# Minibinder substitutions against a Fulvivirga cupin domain

The starting design is a 64-residue minibinder modelled with its second strand paired to a strand of the target, an FdtA/QdtA family cupin domain-containing protein from Fulvivirga.

Target sequence: MEPHIIHLKTSAGKGGELSVIDEGQLPFQVKRSYWIYNLKEDAQRGGHVHLNSDRILVCLQGEAQVKLRNRQGEEWNFTLNDPGKVLYFPQQFWIDMTCMQGSIMMALTSCSYAEDKLETDWDKFCSL

Starting binder sequence: MKKDKVLIVIIDPKGKPILALIGKASFFPSSFVKEFKKNLKKAGFQSKFQFLTKEEAEEILKNL

The predicted pose of the binder on its target:
């Protein structure tokens, strides 16, 4: 499956919008969550691939530019600036991300921290 | 009426609910909940957890 935006059901009109993730509708079972916060300046994040886990990325506040590449070098680009539009990407996609200062990102993933396998060498990833 | 679903509501620093997660309660054990609350609070957000029956969860999803 290719990386893509999931458009959440969103309720509006009560002082804002509430978006809802139905875990049963995700392409994977959530095992762990984590956050990226306290960004004092625009930040480059990523530079790695998750070999064995899927992810949902949510921009809770601010903006992130996400670049995903498969091992053939094909590229997908996304802008995340709306908690109602979340990014799904499967395992075996190299991620680079630029987060605007003050952004808060949440990730939901299919793998515990201990079981999650990272590769940080692009050339090694492409030869797998 | 078994409460086997959980609703997790993420509340921004201004007190507005902005994102909710509904899922099986068994996928969100106390260790996950504790870490989720702790880390979210560090980012200036809050969260609320509520256990639901299947019917309650379906009604919330229908009425969005």
């Amino acid at each position: 499956m290719e990386p893509h935006i999931i458009h959440l059901k969103t309720s509006a009109g009560k002082g804002g919008e509430l978006s809802v993730i139905d875990e049963g509708q995700l392409p994977f079972q959530v095992k762990r969550s984590y956050w990226i916060y306290n960004l004092k300046e625009d930040a480059q994040r990523g530079g790695h691939v998750h070999l064995n886990s899927d992810r949902i990325l949510v921009c809770l506040q601010g903006e992130a530019q996400v670049k995903l590449r498969n091992r053939q070098g094909e590229e997908w680009n996304f802008t995340l600036n709306d908690p109602g539009k979340v990014l799904y990407f499967p395992q075996q996609f190299w991620i680079d991300m630029t987060c605007m200062q003050g952004s808060i990102m949440m990730a939901l993933t299919s793998c515990s921290y201990a079981e999650d396998k990272l590769e940080t060498d692009w050339d090694k990833f492409c030869s797998l | 009426m078994k409460k086997d679903k959980v609703l997790i509501v993420i509340i921004d620093p201004k007190g507005k609910p902005i994102l909710a997660l509904i899922g099986k309660a068994s996928f969100f054990p106390s260790s996950f909940v504790k870490e989720f609350k702790k880390n979210l609070k560090k980012a200036g957000f809050q969260s609320k957890f509520q256990f639901l029956t299947k019917e309650e969860a379906e009604e919330i999803l229908k009425n969005l």

Binder Ile18, Ala20 and Ile22 make backbone hydrogen bonds to target Ser19, Ile21 and Glu23. The binder's first helix lies across target Arg32, Ser33, Trp35 and Tyr37, and its C-terminal end reaches target Ser11, Val20 and Asp22.

All structures and effects here are computed, and none is confirmed by experiment. Each variant is compared with the reference, the best design up to that point, and its substitutions carry forward only if it becomes the new reference.

## p.Leu19Pro/p.Phe27Ile

Binder Leu19 packs against target Ser19 and Ile21, and binder Phe27, in a loop, against target Glu23 and Gln29. With both replaced, predicted binding drops sharply. No reliable pose emerges. Proline probably distorts the pairing strand, although the two effects cannot be separated.

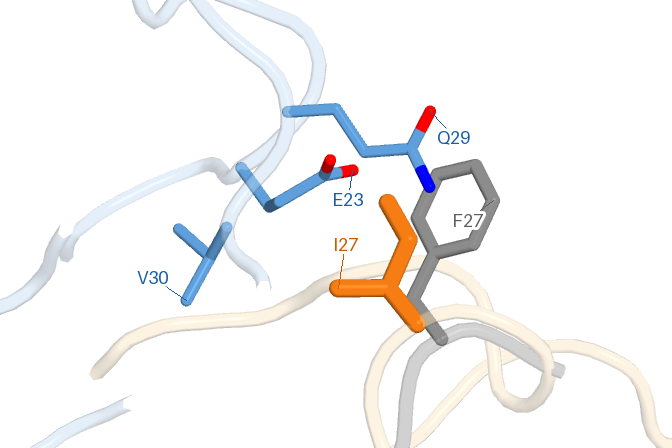
p.Phe27Ile on the reference pose near target Glu23, Gln29 and Val30, with the old side chain gray, the new one orange and target residues blue. In every panel, a dashed line is a polar contact in that particular model; the text follows the consensus of the predictions, so the two can differ.

## p.Leu21His/p.Phe32His

Binder Leu21 touches target Ile21 and Glu23, while binder Phe32, in the first helix, rests on target Arg32 and Ser33. The model reports impaired binding for this pair. The placement is uncertain, but polar histidines may be poor substitutes for hydrophobic packing.

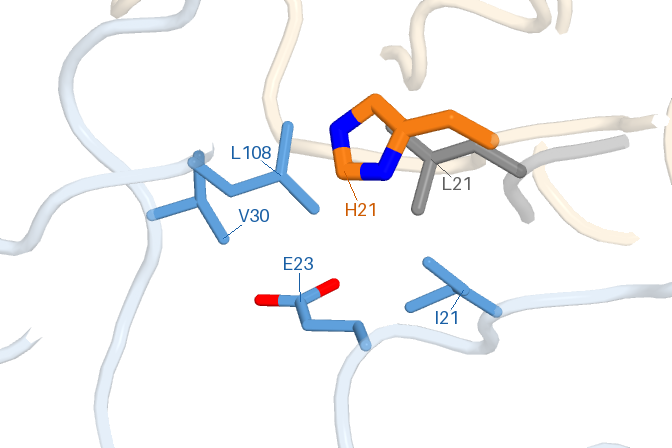
p.Leu21His beside target Ile21, Glu23, Val30 and Leu108.

## p.Ile10Gln/p.Leu61Ile

Binder Ile10, in the first strand, contacts target Met106, and binder Leu61, in the second helix, contacts target Asp22. These substitutions severely undermine the predicted interaction. No dependable pose results. Glutamine may bury a polar group, or β-branched isoleucine may strain the helix.

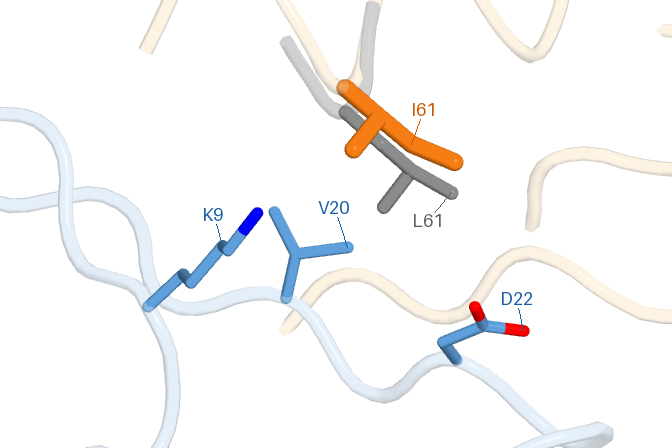
p.Leu61Ile on the reference pose near target Lys9, Val20 and Asp22.

## p.Phe36Ile

Binder Phe36 extends from the first helix onto target Trp35 and Met106. With isoleucine here, the computed change in binding is essentially nil, and the reference stays. Ile36 only grazes target Ser33, which suggests that the ring's contacts are dispensable in this design.

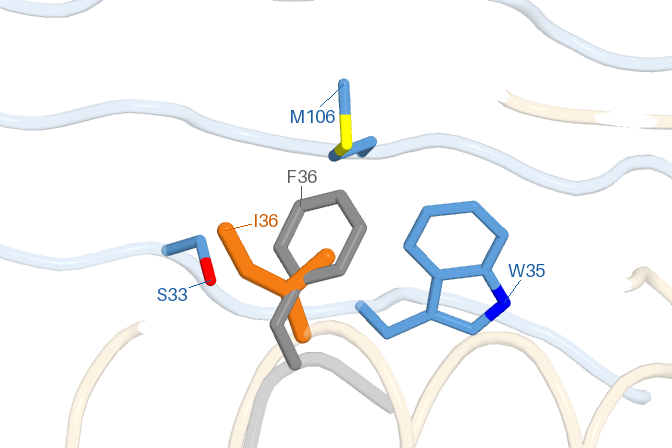
p.Phe36Ile beside target Ser33, Trp35 and Met106.

## p.Phe27Asp

Binder Phe27 lies against target Glu23 and Gln29. With aspartate, the modelled complex seems about as tightly bound, and the reference is unchanged. Asp27 packs against target Gln29 and hydrogen-bonds to it, so a polar contact may make up for the lost ring.

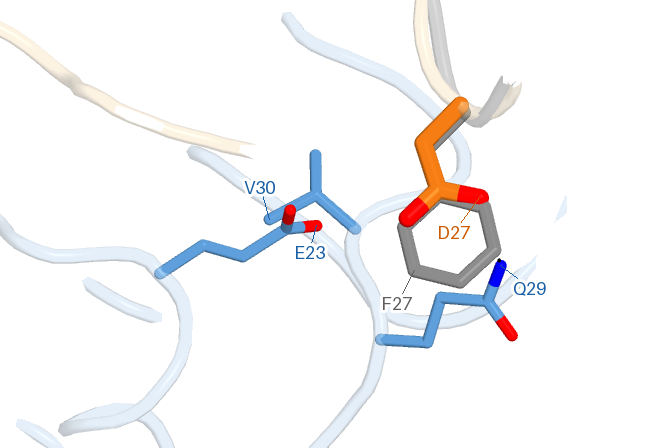
p.Phe27Asp beside target Glu23, Gln29 and Val30.

## p.Ala20Pro

Binder Ala20, midway along the pairing strand, touches target Leu18 and Val20 and makes backbone hydrogen bonds to target Ser19 and Ile21. With proline, the binder is predicted to rank below the reference. The model finds no secure pose. Proline lacks a backbone NH, so it likely interrupts the strand pairing.

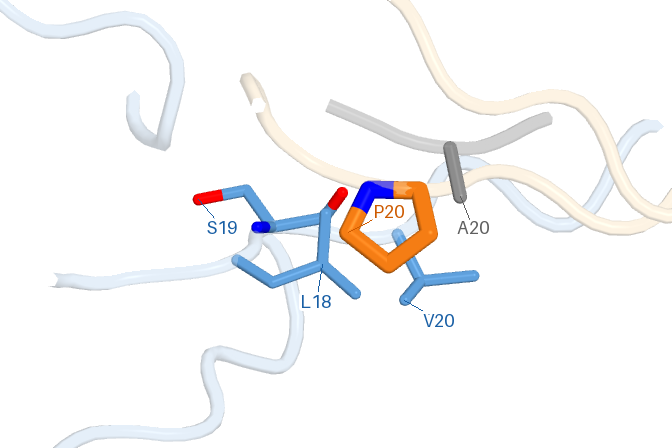
p.Ala20Pro on the reference pose near target Leu18, Ser19 and Val20.

## p.Pro17Ile/p.Phe36Met

Binder Pro17, just before the second strand, brushes target Glu17 and Leu18, and binder Phe36 covers target Trp35 and Met106. Binding falls steeply in the model, and no trustworthy pose remains. Since position 36 tolerates isoleucine, losing the loop's rigid proline is the likelier cause, though methionine is not tested alone.

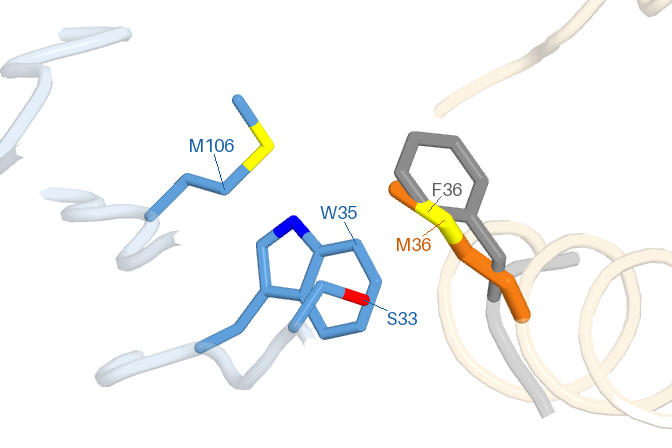
p.Phe36Met on the reference pose near target Ser33, Trp35 and Met106.

## p.Ala20Asn/p.Leu21Gly

These neighbours in the binder's pairing strand together contact target Leu18 through Ile21, plus Glu23. The prediction is greatly impaired binding, with no settled placement. Asparagine brings a polar group to a hydrophobic patch, while glycine removes packing and loosens the backbone. Either could weaken the pairing.

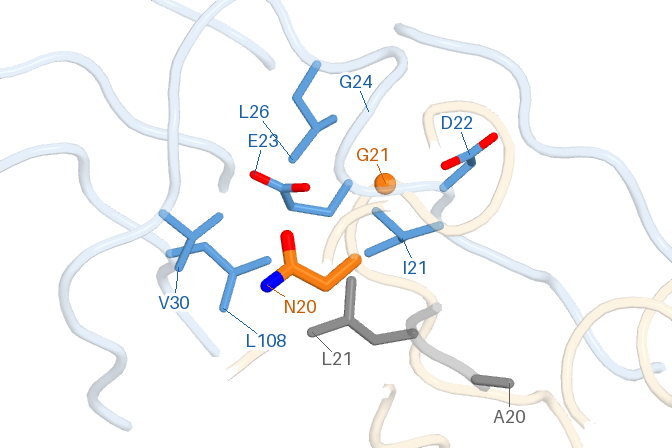
p.Ala20Asn/p.Leu21Gly on the reference pose near target Ile21, Asp22, Glu23 and Val30.

## p.Leu19Asp/p.Phe32Lys

Binder Leu19 sits on target Ser19 and Ile21, and binder Phe32 on target Arg32 and Ser33. The modelled interaction is badly undermined, and the pose is unreliable. Aspartate may be costly to bury beside target Ile21, and lysine may be repelled by target Arg32.

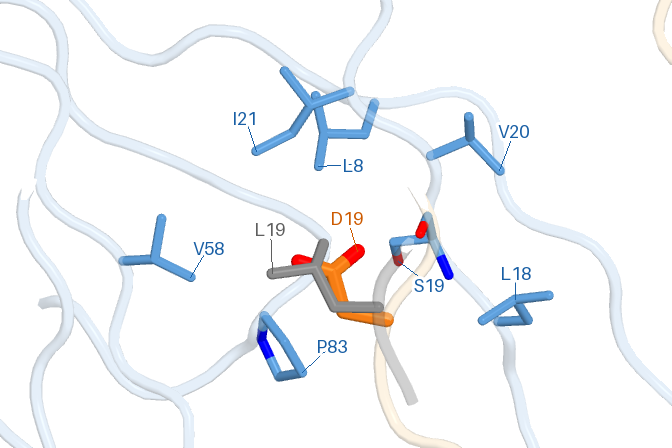
p.Leu19Asp on the reference pose near target Leu8, Ser19, Ile21 and Val58.

## p.Ala20Glu/p.Leu64Met

Binder Ala20 packs against target Leu18 and Val20, and the binder's terminal Leu64 against target Ser11 and Val20. The computed change is a large decrease in binding, with no clear pose. Methionine is a conservative replacement, so the bulky, charged glutamate on a hydrophobic patch is the stronger suspect.

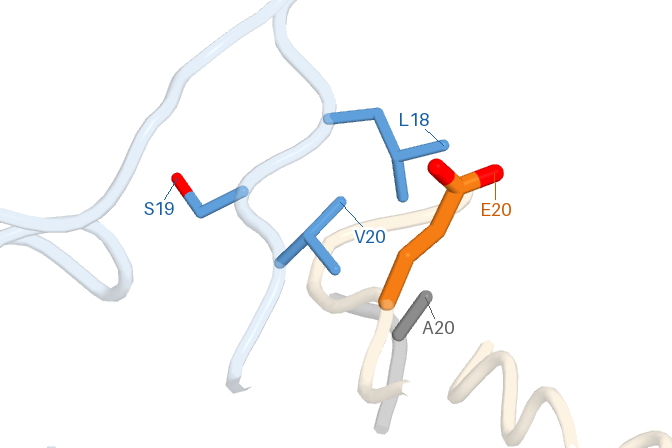
p.Ala20Glu on the reference pose near target Leu18, Ser19 and Val20.

## p.Ile18Phe/p.Lys24Ser

At opposite ends of the binder's pairing strand, Ile18 makes a backbone hydrogen bond to target Ser19, and Lys24 scarcely reaches target Glu23. With both substitutions, the predicted complex seems far more tightly bound, and this variant becomes the reference.

Phe18 keeps the backbone bond and adds packing against target Leu60 and Pro83. Ser24 hydrogen-bonds to target Glu23 through both backbone and side chain. Elsewhere, binder Phe27 gains a backbone hydrogen bond to target Gln29 and packing on Val30, and binder Leu64 shifts from target Val20 to Leu18. Binder Ile10 loses target Met106, and binder Ala20 loses target Val20. Firmer anchoring at both ends of the strand may explain the gain, but neither substitution is isolated.

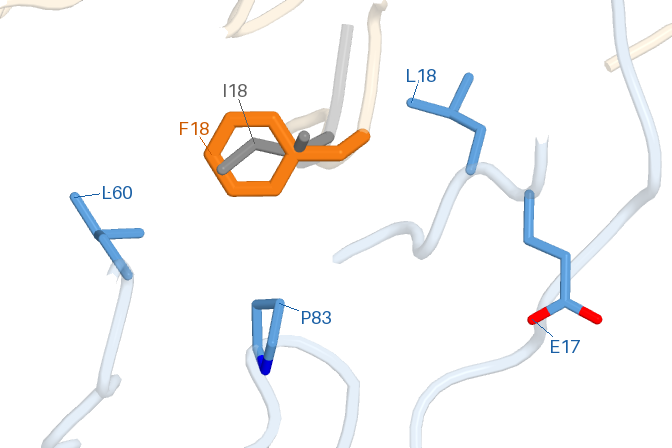
p.Ile18Phe beside target Glu17, Leu18, Leu60 and Pro83.

## p.Ala20Pro/p.Ser24Gly

Binder Ala20 pairs with target Ser19 and Ile21, and binder Ser24 bonds to target Glu23. This variant is expected to rank far below the reference, and it has no convincing pose. Proline is already unfavorable alone, and losing the serine hydroxyl may add to the cost.

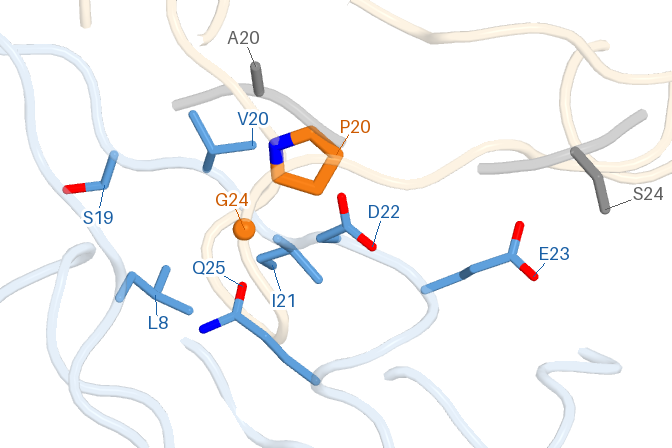
p.Ala20Pro/p.Ser24Gly on the reference pose near target Ser19, Val20, Ile21 and Glu23.

## p.Phe18Leu/p.Leu19Phe

Binder Phe18 bonds to the backbone of target Ser19 and packs against target Leu60 and Pro83, while binder Leu19 touches target Ser19 and Ile21. Swapping them lowers predicted binding.

Phe19 keeps the leucine's contacts and adds target Leu8, Val58, Leu60, Pro83 and Met106. However, Leu18 makes only glancing contacts and loses the backbone bond, binder Leu21 leaves target Ile21, and binder Phe45 leaves target Leu60. The larger ring may gain its contacts by displacing its neighbours.

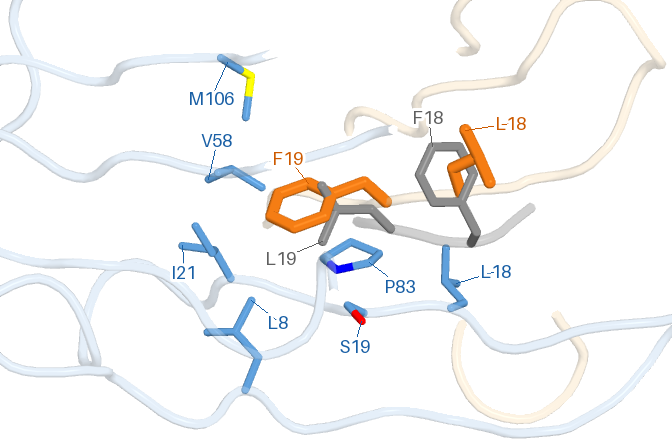
p.Phe18Leu/p.Leu19Phe beside target Leu8, Ser19, Ile21, Val58, Pro83 and Met106.

## p.Ala43Leu/p.Phe45His

Binder Ala43, late in the first helix, touches target Trp35 and Tyr37, and binder Phe45, in the following loop, packs against target Leu60 and Ile104. The model gives strongly impaired binding. Leu43 keeps the same partners, whereas His45 merely skims target Ile104. Lost hydrophobic packing at position 45 is a plausible cause, though crowding by leucine cannot be excluded.

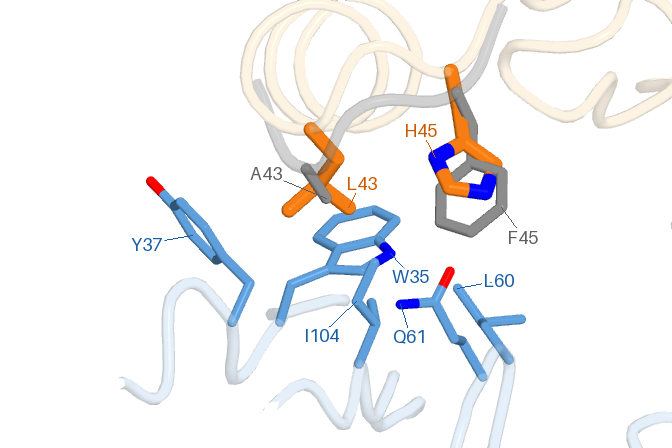
p.Ala43Leu/p.Phe45His beside target Trp35, Tyr37, Leu60 and Ile104.

## p.Ile22Val/p.Phe27Ile

Binder Ile22 pairs with target Ile21 and Glu23 and touches Asp22. Binder Phe27 now spans target Glu23, Leu26, Gln29 and Val30, with a backbone hydrogen bond to Gln29. The computed interaction is heavily undermined.

Val22 retains the pairing but loses target Asp22, and Ile27 touches only target Glu23. Both substitutions shed contacts. Losing target Gln29 may matter, since the tolerated aspartate at position 27 still holds it.

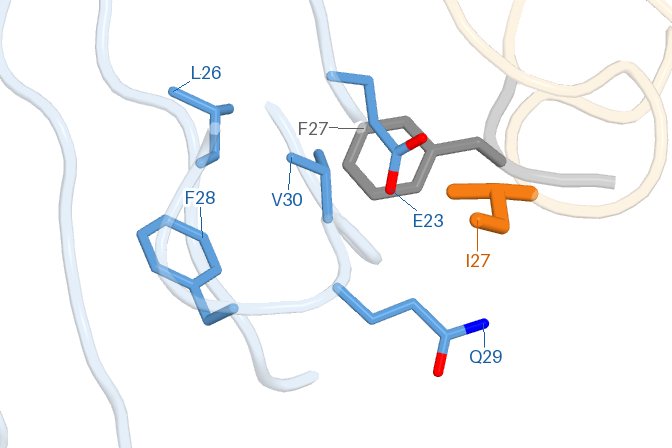
p.Phe27Ile beside target Glu23, Leu26, Phe28, Gln29 and Val30.

## p.Ile11Tyr/p.Phe18Ile

Binder Ile11, in the first strand, has no consistent target contact. Binder Phe18 bonds to target Ser19 and packs against target Leu60 and Pro83. The predicted change is an increase in binding, and this variant becomes the reference.

Tyr11 also lacks a consistent contact. The restored Ile18 keeps only target Leu60, while binder Ala20 regains target Val20. These contacts do not readily explain the gain. They do suggest that position 18 need not be aromatic, which indirectly points to Ser24 as a source of the earlier improvement.

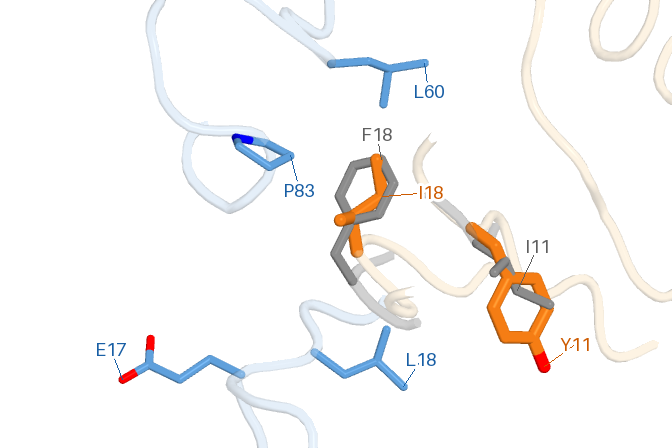
p.Ile11Tyr/p.Phe18Ile with target Glu17, Leu18, Leu60 and Pro83.

## p.Leu40Ala

Binder Leu40, in the first helix, packs against target Trp35. With alanine, the modelled complex seems more tightly bound, and this variant becomes the reference. Ala40 still touches the tryptophan, and binder Ile10, Ala43 and Phe45 now pack against it too. The smaller side chain probably lets the indole ring settle among these neighbours.

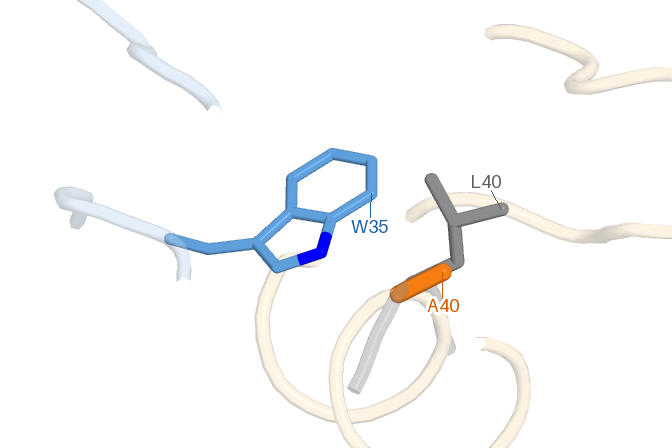
p.Leu40Ala beside target Trp35.

## Final design

The best design overall carries p.Ile11Tyr/p.Lys24Ser/p.Leu40Ala, with position 18 back to isoleucine. It is predicted to bind far better than the starting design, with a confidently modelled interface.

Final binder sequence: MKKDKVLIVIYDPKGKPILALIGSASFFPSSFVKEFKKNAKKAGFQSKFQFLTKEEAEEILKNL

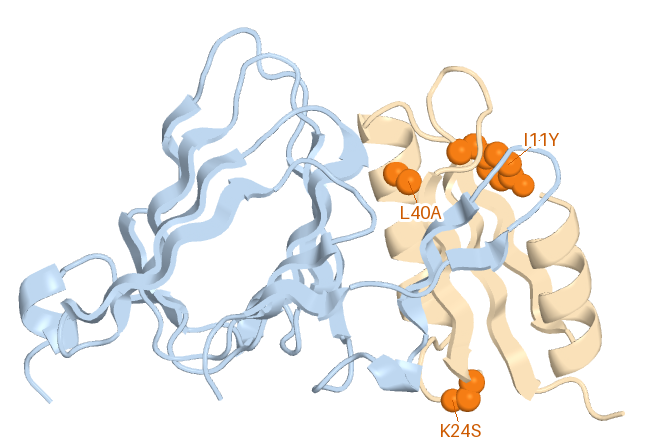
The final complex, with the target pale blue, the binder pale orange and side chains that differ from the start as orange spheres.

## What the predictions favor

The predictions favor an uninterrupted binder strand paired with target Ser19 through Glu23. Along it, they favor hydrophobic side chains at binder positions 18, 19, 21 and 22, a small alanine at 20 facing target Leu18 and Val20, and a serine at 24 bonding to target Glu23. Binder position 27 does best when it holds target Gln29, whether with phenylalanine or, in the starting design, aspartate.

On the helix side, target Trp35 appears to want room and hydrophobic surroundings: alanine at binder positions 40 and 43, with Ile10 and Phe45 nearby. Phenylalanine is retained at binder position 32, while 36 also accepts isoleucine in the starting design.

The predictions argue against proline in the pairing strand. Less certainly, since the evidence comes from paired substitutions, they also disfavor glycine in that strand and polar or charged residues at binder positions 10, 19, 20, 21, 32 and 45. Extra contacts from one larger side chain do not guarantee better predicted binding.